# A VH/VL binder on a neural adhesion protein: reading an interface residue by residue

The target is Down syndrome cell adhesion molecule-like protein 1 homolog from Schizophora, possibly one domain of it: MPRELRCKAKNKAASSEYSAALIVNVPPKITPFDFGDTPTNVEDSVSVMCLIANGDLPIDIEWFFNDYGISSYSGINVVKGGKRNSVLSIDSVQARHAGKYSCRAKNHAAAVNYTTELIVNGTPTS

The starting binder is an antibody Fv, with its VH and VL domains: VH: EVQLVESGGSVVQPGRALRLSCAASGITISGFDMYWVRQAPGKGLEWLGYIWSSSSTKYYADSVKGRFTISRDNSKNTLYLQMNSLRIEDTAVYYCAKEIPISVSLFYAMDVWGQGTTVTVSS VL: QSVLTQPRSVSGSPGQSVTISCTGTSSVISSSTGFSWYQQHPGKAPKFMIYDNSKRPSGVPDRFSGSKSGNTASLIISGLQAEDEADYYCSSWSGTQGLVFGGGTQLTVL

Modelled complex:
């Protein structure tokens, strides 16, 4: 028998219980998201979801605004909807909310992120 | 200034247990993943495990799994390494380290290291 | 088994440039995980030098640079100085083995 095949069979049979923490081999995969095709008007409400389409649990999900952690930024709310999603909401968009929003997902295998931009208009005619 | 200071290293016999501490100042460790790394005399760096900032999630290297336990006490801003069933090959300088802030890296990098504490296991 | 291979030693003269290589295998090293580099002087703790393949933390001189091509990371040190004489370790993440360090490269400045 090939040495490689024998090693794989032994590892699967002998160590499945004791190596559960090391079976995290699938990195997180973030489903692309955006705030829509058109700029957002001041006082509109927006919401985006960071959905982790694939990846072994546990997964840590965090949001960033212009590369800084979001936890204390006024008017932005974050809610976890389960083990694989996090929803970022802005109930009343202001000019200060324009910028880059990044979702970071990590597990034992890897960390990944996805970034989109919120563009905020004052209405030029309204 | 961010500092990590390890303590608790000593000379012990094989089979004994030892607890190392890593006291942090200038940061709150609850905001960061924290790492333990060791270096045997004349050898390279060996990762031992880490603990996630967001939970009690922990992972260990195969060489220490089942014998070593990582924990932290956020009220004391201190990371711990409990080492049981010590072996001669566990002789090393033990370092704690802090993950780089998330906003500047993917993760799995350590920007601040302690000075190390020496554990000698001999009969 | 080390999954990151570094040369045991490199040398250079003051003012010259050296490159330290670090080669992993694609079967173990995640392509989404960057390489980091640490400098260690004798009797001292490792010092963080490069992260995410090429980024320099504050306080690291710009004569230290990093790059990555495929599964090979490189630490480039230009304008060598006597204090650069140290051991250098690369690291990266393996989802099966955790954080992996290379075996270390001893830099001698002649």

Residue numbers run sequentially along each chain. Every structure here is a model, and whether a replacement helps, hurts or leaves binding alone is likewise judged by computation, not at the bench.

The site on the target combines strand residues around Asp60 to Phe64 and Ser102 to Asn113 with neighboring loops. It mixes acids (Asp60, Glu62, Asp67), bases (Arg104, Lys106), the aromatic Phe64, His108 and a run of small alanines. In the starting model, VH Asp33 forms a salt bridge with target Lys106, VH Trp52 packs against Pro58, Asp60 and Asn107, and VL Trp93 rests on His108. The VH CDR3 loop covers much of the rest. This design is the first incumbent.

## VH I102V

VH Ile102, in CDR3, packs against target Phe64. The replacement is valine, slightly smaller but still greasy. Does the I102V mutant still hold onto the target as well as before?

Yes, about as well, by prediction, and the incumbent stays. Valine keeps the contact with Phe64, probably because it is also a compact, nonpolar side chain.

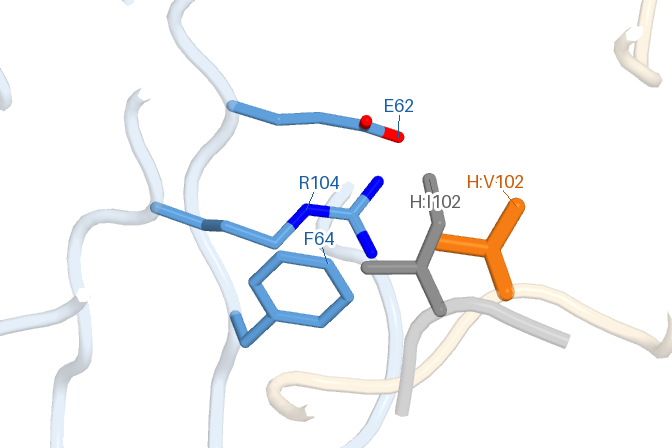
VH I102V near target Glu62, Phe64 and Arg104, with the old side chain in gray, the new one in orange and the target's residues in blue. Throughout, dashed lines are the polar contacts of just the one model drawn; the discussion ignores those that don't recur across predictions.

## VL W93S

VL Trp93, in CDR3, packs on target His108, and its side chain hydrogen-bonds to that residue's backbone. The replacement is serine. What consequence does W93S have for the binding of the binder to the target?

Binding is predicted to become weaker, so the incumbent stays. The model no longer places this part of the interface with confidence. Serine is small and has no aromatic ring to lay against His108, which likely accounts for the loss.

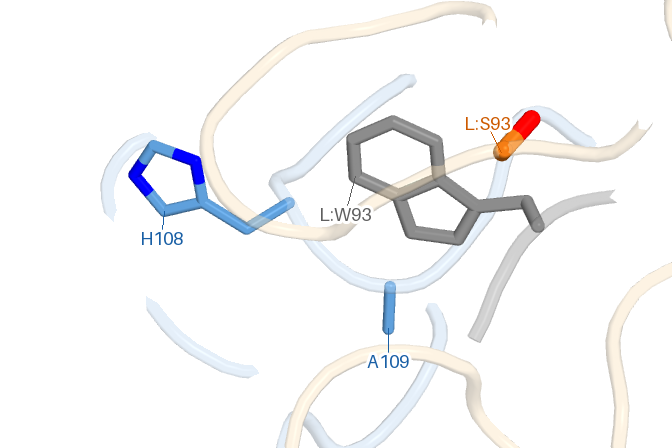
VL W93S near target His108 and Ala109.

## VH S103N

VH Ser103, in CDR3, only grazes target Phe64 and Asp67. The replacement is asparagine, larger and still polar. How does S103N look for binding?

Promising: binding is predicted to improve, and this mutant becomes the incumbent. The pose shifts, the backbone of Asn103 hydrogen-bonds to target Arg104, and neighboring VH Val104 now packs on Asp67. The gain may come from this resettling of the loop, since the new hydrogen bond does not involve the asparagine side chain.

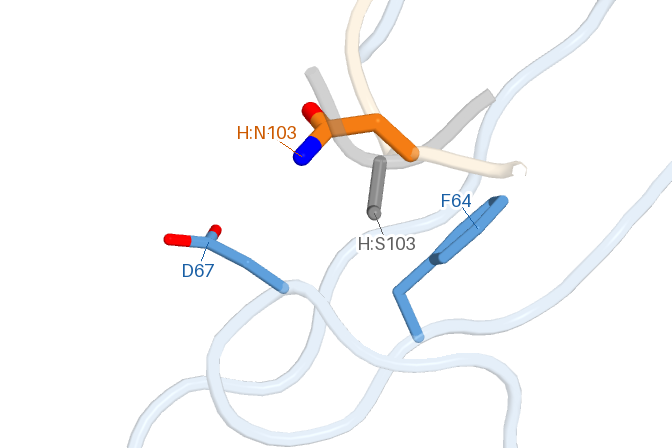
VH S103N near target Phe64 and Asp67.

## VH I102Y

In the new incumbent, VH Ile102 still packs on target Phe64. The replacement is tyrosine, much bulkier and carrying a hydroxyl. Assuming the I102Y mutant were built, would it beat the incumbent at binding the target?

Probably not; it is predicted to fall short, and the incumbent stays. The pose shifts, Tyr102 finds no lasting contact, and VH Leu106 loses its packing on target Lys106. Tyrosine's size is a plausible reason.

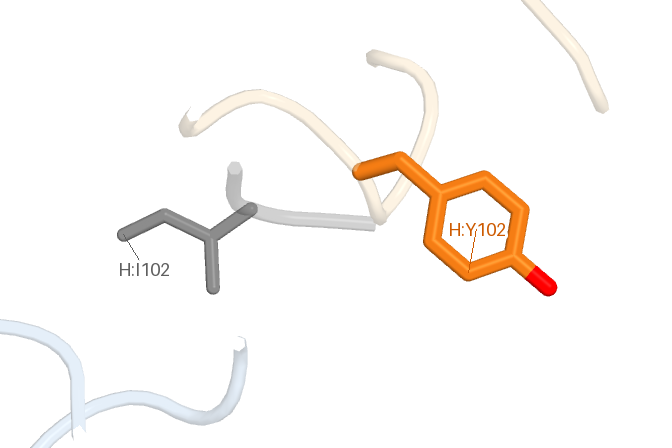
VH I102Y, with the old binder laid onto the new pose and no target residue close enough to be drawn.

## VH N103D

VH Asn103 contributes a backbone hydrogen bond to target Arg104. The replacement is aspartate, similar in size but negatively charged. Would the N103D mutant be a stronger or a weaker candidate for binding the target?

Weaker, the prediction says, so Asn103 remains. Asp103 sits close to target Asp67, and repulsion between the two negative charges probably hurts. The pose shifts too: VH Tyr108 gains a hydrogen bond to the backbone of Asn107, but Val104 and Leu106 lose their packing on Asp67 and Lys106.

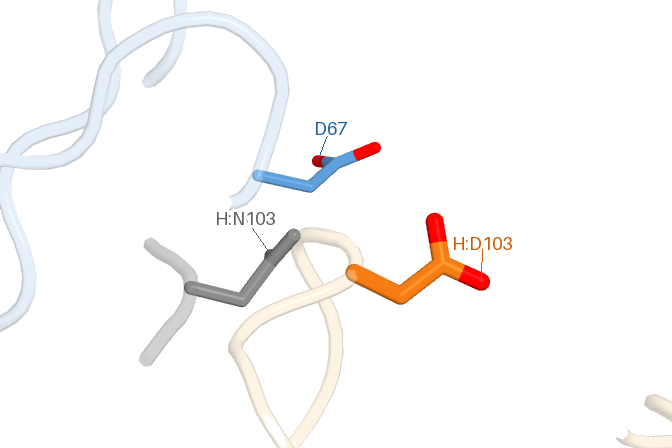
VH N103D near target Asp67, with the old binder laid onto the new pose.

## VH P101K

VH Pro101, in CDR3, makes no lasting contact with the target. The replacement is lysine, long and positively charged. Does the P101K mutant still hold onto the target as well as before?

Yes, and even better, by prediction; it becomes the incumbent. Lys101 forms a salt bridge with target Glu62 and packs on Phe64, which likely outweighs its nearness to the like-charged Arg104. The loop also rearranges: Asn103 trades its backbone hydrogen bond for packing on Asp67, Val104 moves from Asp67 to Arg104, and Ile102 gives up Phe64.

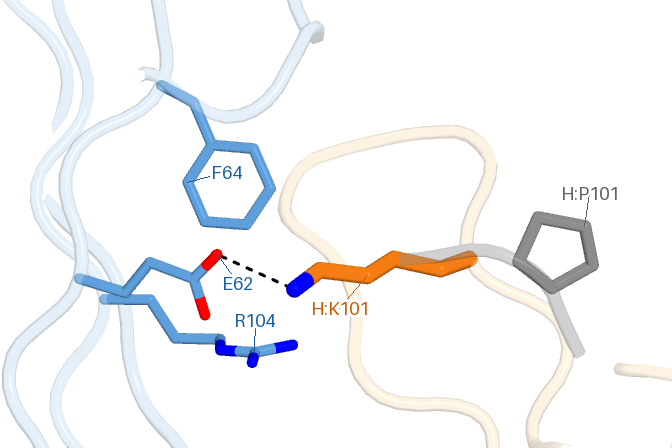
VH P101K near target Glu62, Phe64 and Arg104.

## VH I102Y, now beside Lys101

With Lys101 in place, VH Ile102 merely brushes target Asp67. The same tyrosine replacement is made on this new background. What consequence does I102Y have for the binding of the binder to the target?

Binding is predicted to become much weaker, and the incumbent stays. Tyr102 itself touches little more than Ile102 did, but its neighbors suffer: Asn103 loses its packing on Asp67, and Val104 its packing on Arg104. The bulky ring may disturb the loop around it.

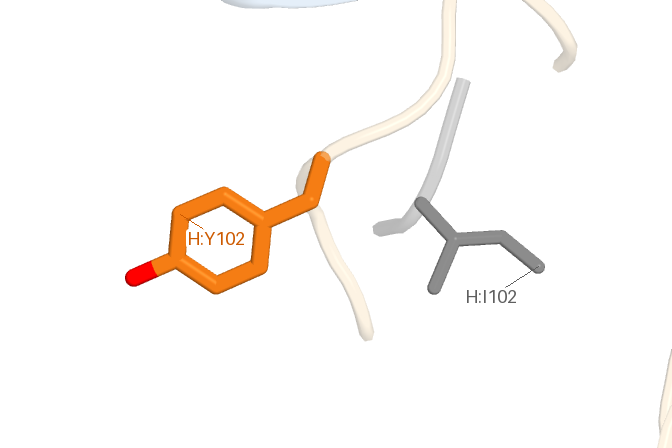
VH I102Y beside Lys101, with no target residue close enough to be drawn.

## VH S54R

VH Ser54, in CDR2, hydrogen-bonds to target Asp60. The replacement is arginine, long and positively charged. How does S54R look for binding?

Promising: binding is predicted to improve, and this mutant becomes the incumbent. Arg54 forms salt bridges with both Asp60 and Glu62 and packs on Glu62. A positive charge facing two acids is the likely reason.

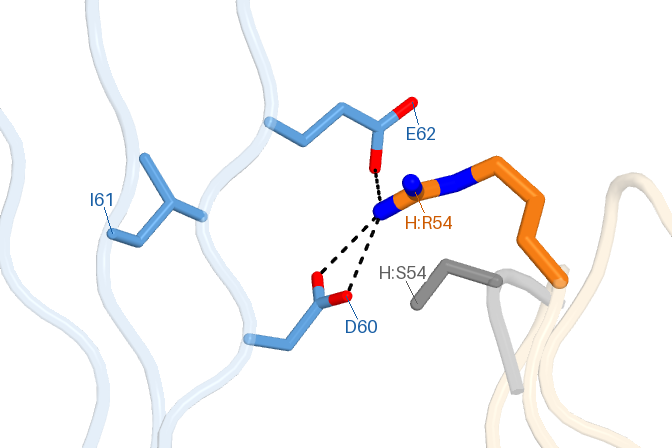
VH S54R near target Asp60, Ile61 and Glu62.

## VH V104T

VH Val104, in CDR3, now packs on target Phe64, Ser102, Arg104 and Asn113. The replacement is threonine, nearly the same size but with a hydroxyl in place of a methyl. Assuming the V104T mutant were built, would it beat the incumbent at binding the target?

Probably not; it is predicted to fall short, and Val104 stays. Thr104 only skims Arg104 and Asn113. VH Tyr50 gains a hydrogen bond to His108, evidently without making up the difference. Threonine's added polarity probably suits this packed spot less well.

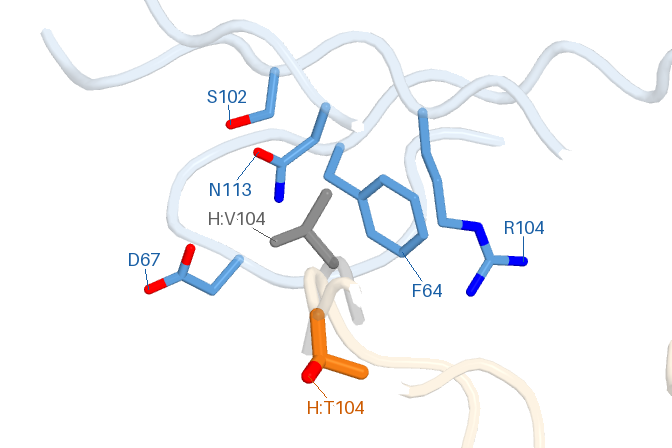
VH V104T near target Phe64, Asp67, Ser102, Arg104 and Asn113.

## VH W52G

VH Trp52, in CDR2, packs broadly across target Pro58, Ile59, Asp60, Lys106 and Asn107. The replacement is glycine, which has no side chain beyond a hydrogen. Would the W52G mutant be a stronger or a weaker candidate for binding the target?

Much weaker, by prediction, so the incumbent stays. The model cannot settle on a trustworthy placement here. Removing the whole aromatic surface is the likely cause.

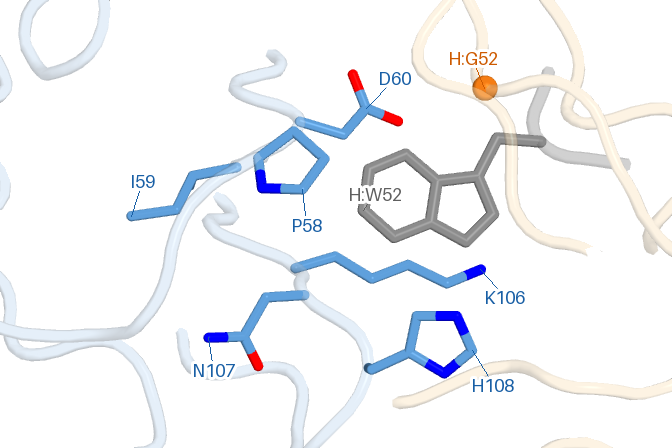
VH W52G near target Pro58, Ile59, Asp60, Lys106, Asn107 and His108.

## VH N103M

VH Asn103 packs on target Asp67. The replacement is methionine, of similar length but nonpolar. Does the N103M mutant still hold onto the target as well as before?

No, it is predicted to hold on far less well, and Asn103 stays. Yet Met103 still packs on Asp67 and even gains a hydrogen bond between the two backbones. The contacts do not explain the size of the drop; a greasy side chain beside an acid may be part of it.

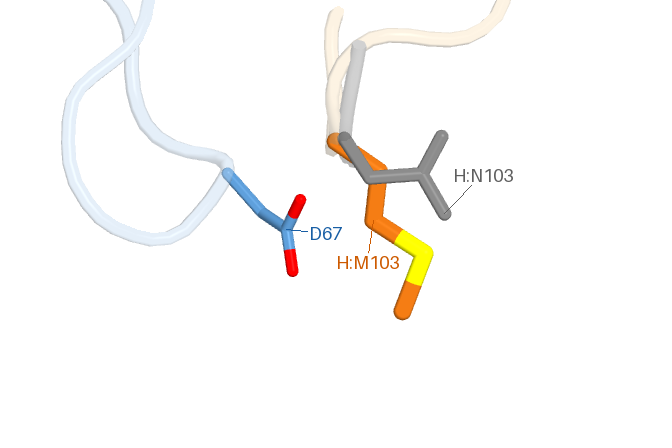
VH N103M near target Asp67.

## VH K58T

VH Lys58, in CDR2, has no lasting contact with the target. The replacement is threonine, shorter and uncharged. What consequence does K58T have for the binding of the binder to the target?

Practically none; predicted binding is unchanged, and the incumbent stays. Thr58 touches nothing lasting either, which fits the result. VH Tyr50 gains a hydrogen bond to His108, with no visible benefit.

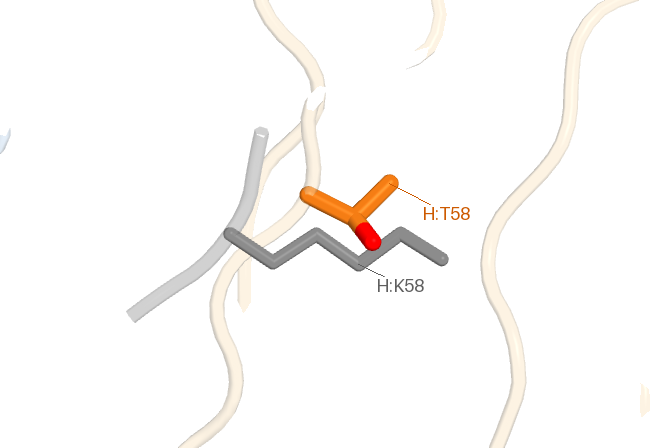
VH K58T, with no target residue close enough to be drawn.

## VL G95P

VL Gly95, in CDR3, lies lightly against target Asn25, His108 and Ala109. The replacement is proline, rigid and somewhat larger. How does G95P look for binding?

Unremarkable, with predicted binding about the same, so the incumbent stays. Pro95 does pack on Ala109, but a small contact with a small residue may simply add little.

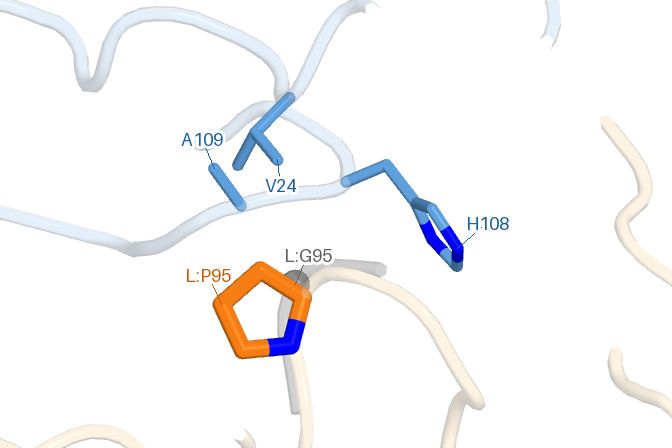
VL G95P near target Val24, His108 and Ala109.

## VH W52R

VH Trp52 still spans target Pro58, Ile59, Asp60, Lys106 and Asn107. The replacement is arginine, which is long but charged and not aromatic. Assuming the W52R mutant were built, would it beat the incumbent at binding the target?

Probably not; it is predicted to fall far short, and Trp52 stays. Again the model offers no reliable placement. Arginine's length does not replace a broad aromatic face, and its charge may sit poorly near Lys106.

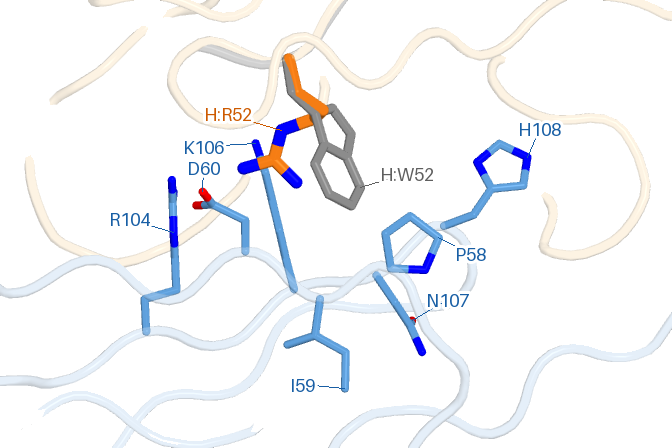
VH W52R near target Pro58, Ile59, Asp60, Arg104, Lys106, Asn107 and His108, with the mutant laid onto the earlier design's pose.

## The final design

The best design carries S103N, P101K and S54R, all in VH, and is predicted to bind far better than the start: VH: EVQLVESGGSVVQPGRALRLSCAASGITISGFDMYWVRQAPGKGLEWLGYIWSRSSTKYYADSVKGRFTISRDNSKNTLYLQMNSLRIEDTAVYYCAKEIKINVSLFYAMDVWGQGTTVTVSS VL: QSVLTQPRSVSGSPGQSVTISCTGTSSVISSSTGFSWYQQHPGKAPKFMIYDNSKRPSGVPDRFSGSKSGNTASLIISGLQAEDEADYYCSSWSGTQGLVFGGGTQLTVL

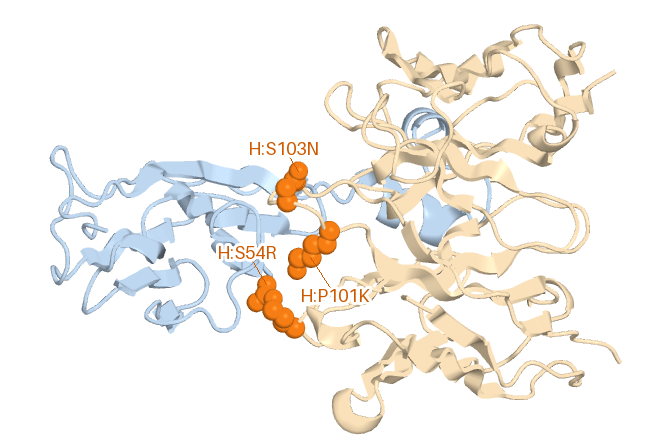
The whole final complex, with the target in pale blue, the binder in pale orange and the side chains that differ from the start as orange spheres.

## What this target wants from a binder

The predictions favor positive charge facing target Asp60 and Glu62: VH Arg54 and Lys101 each improve the design there. They also favor a broad aromatic at VH 52, where neither glycine nor arginine serves, and point to tryptophan rather than serine at VL 93, against His108.

In VH CDR3, position 102 accepts isoleucine or valine but not tyrosine, which fails on two backgrounds. Position 103, near Asp67, favors asparagine over serine, aspartate and methionine; an added negative charge is best avoided there, though the methionine result remains partly unexplained. Position 104 prefers valine to threonine.

VH Asp33, paired with Lys106, and VH Leu106, packed on Lys106 and Ala111, look useful in the model but are untested. VH 58 and VL 95 seem tolerant, so they are less promising places to seek gains.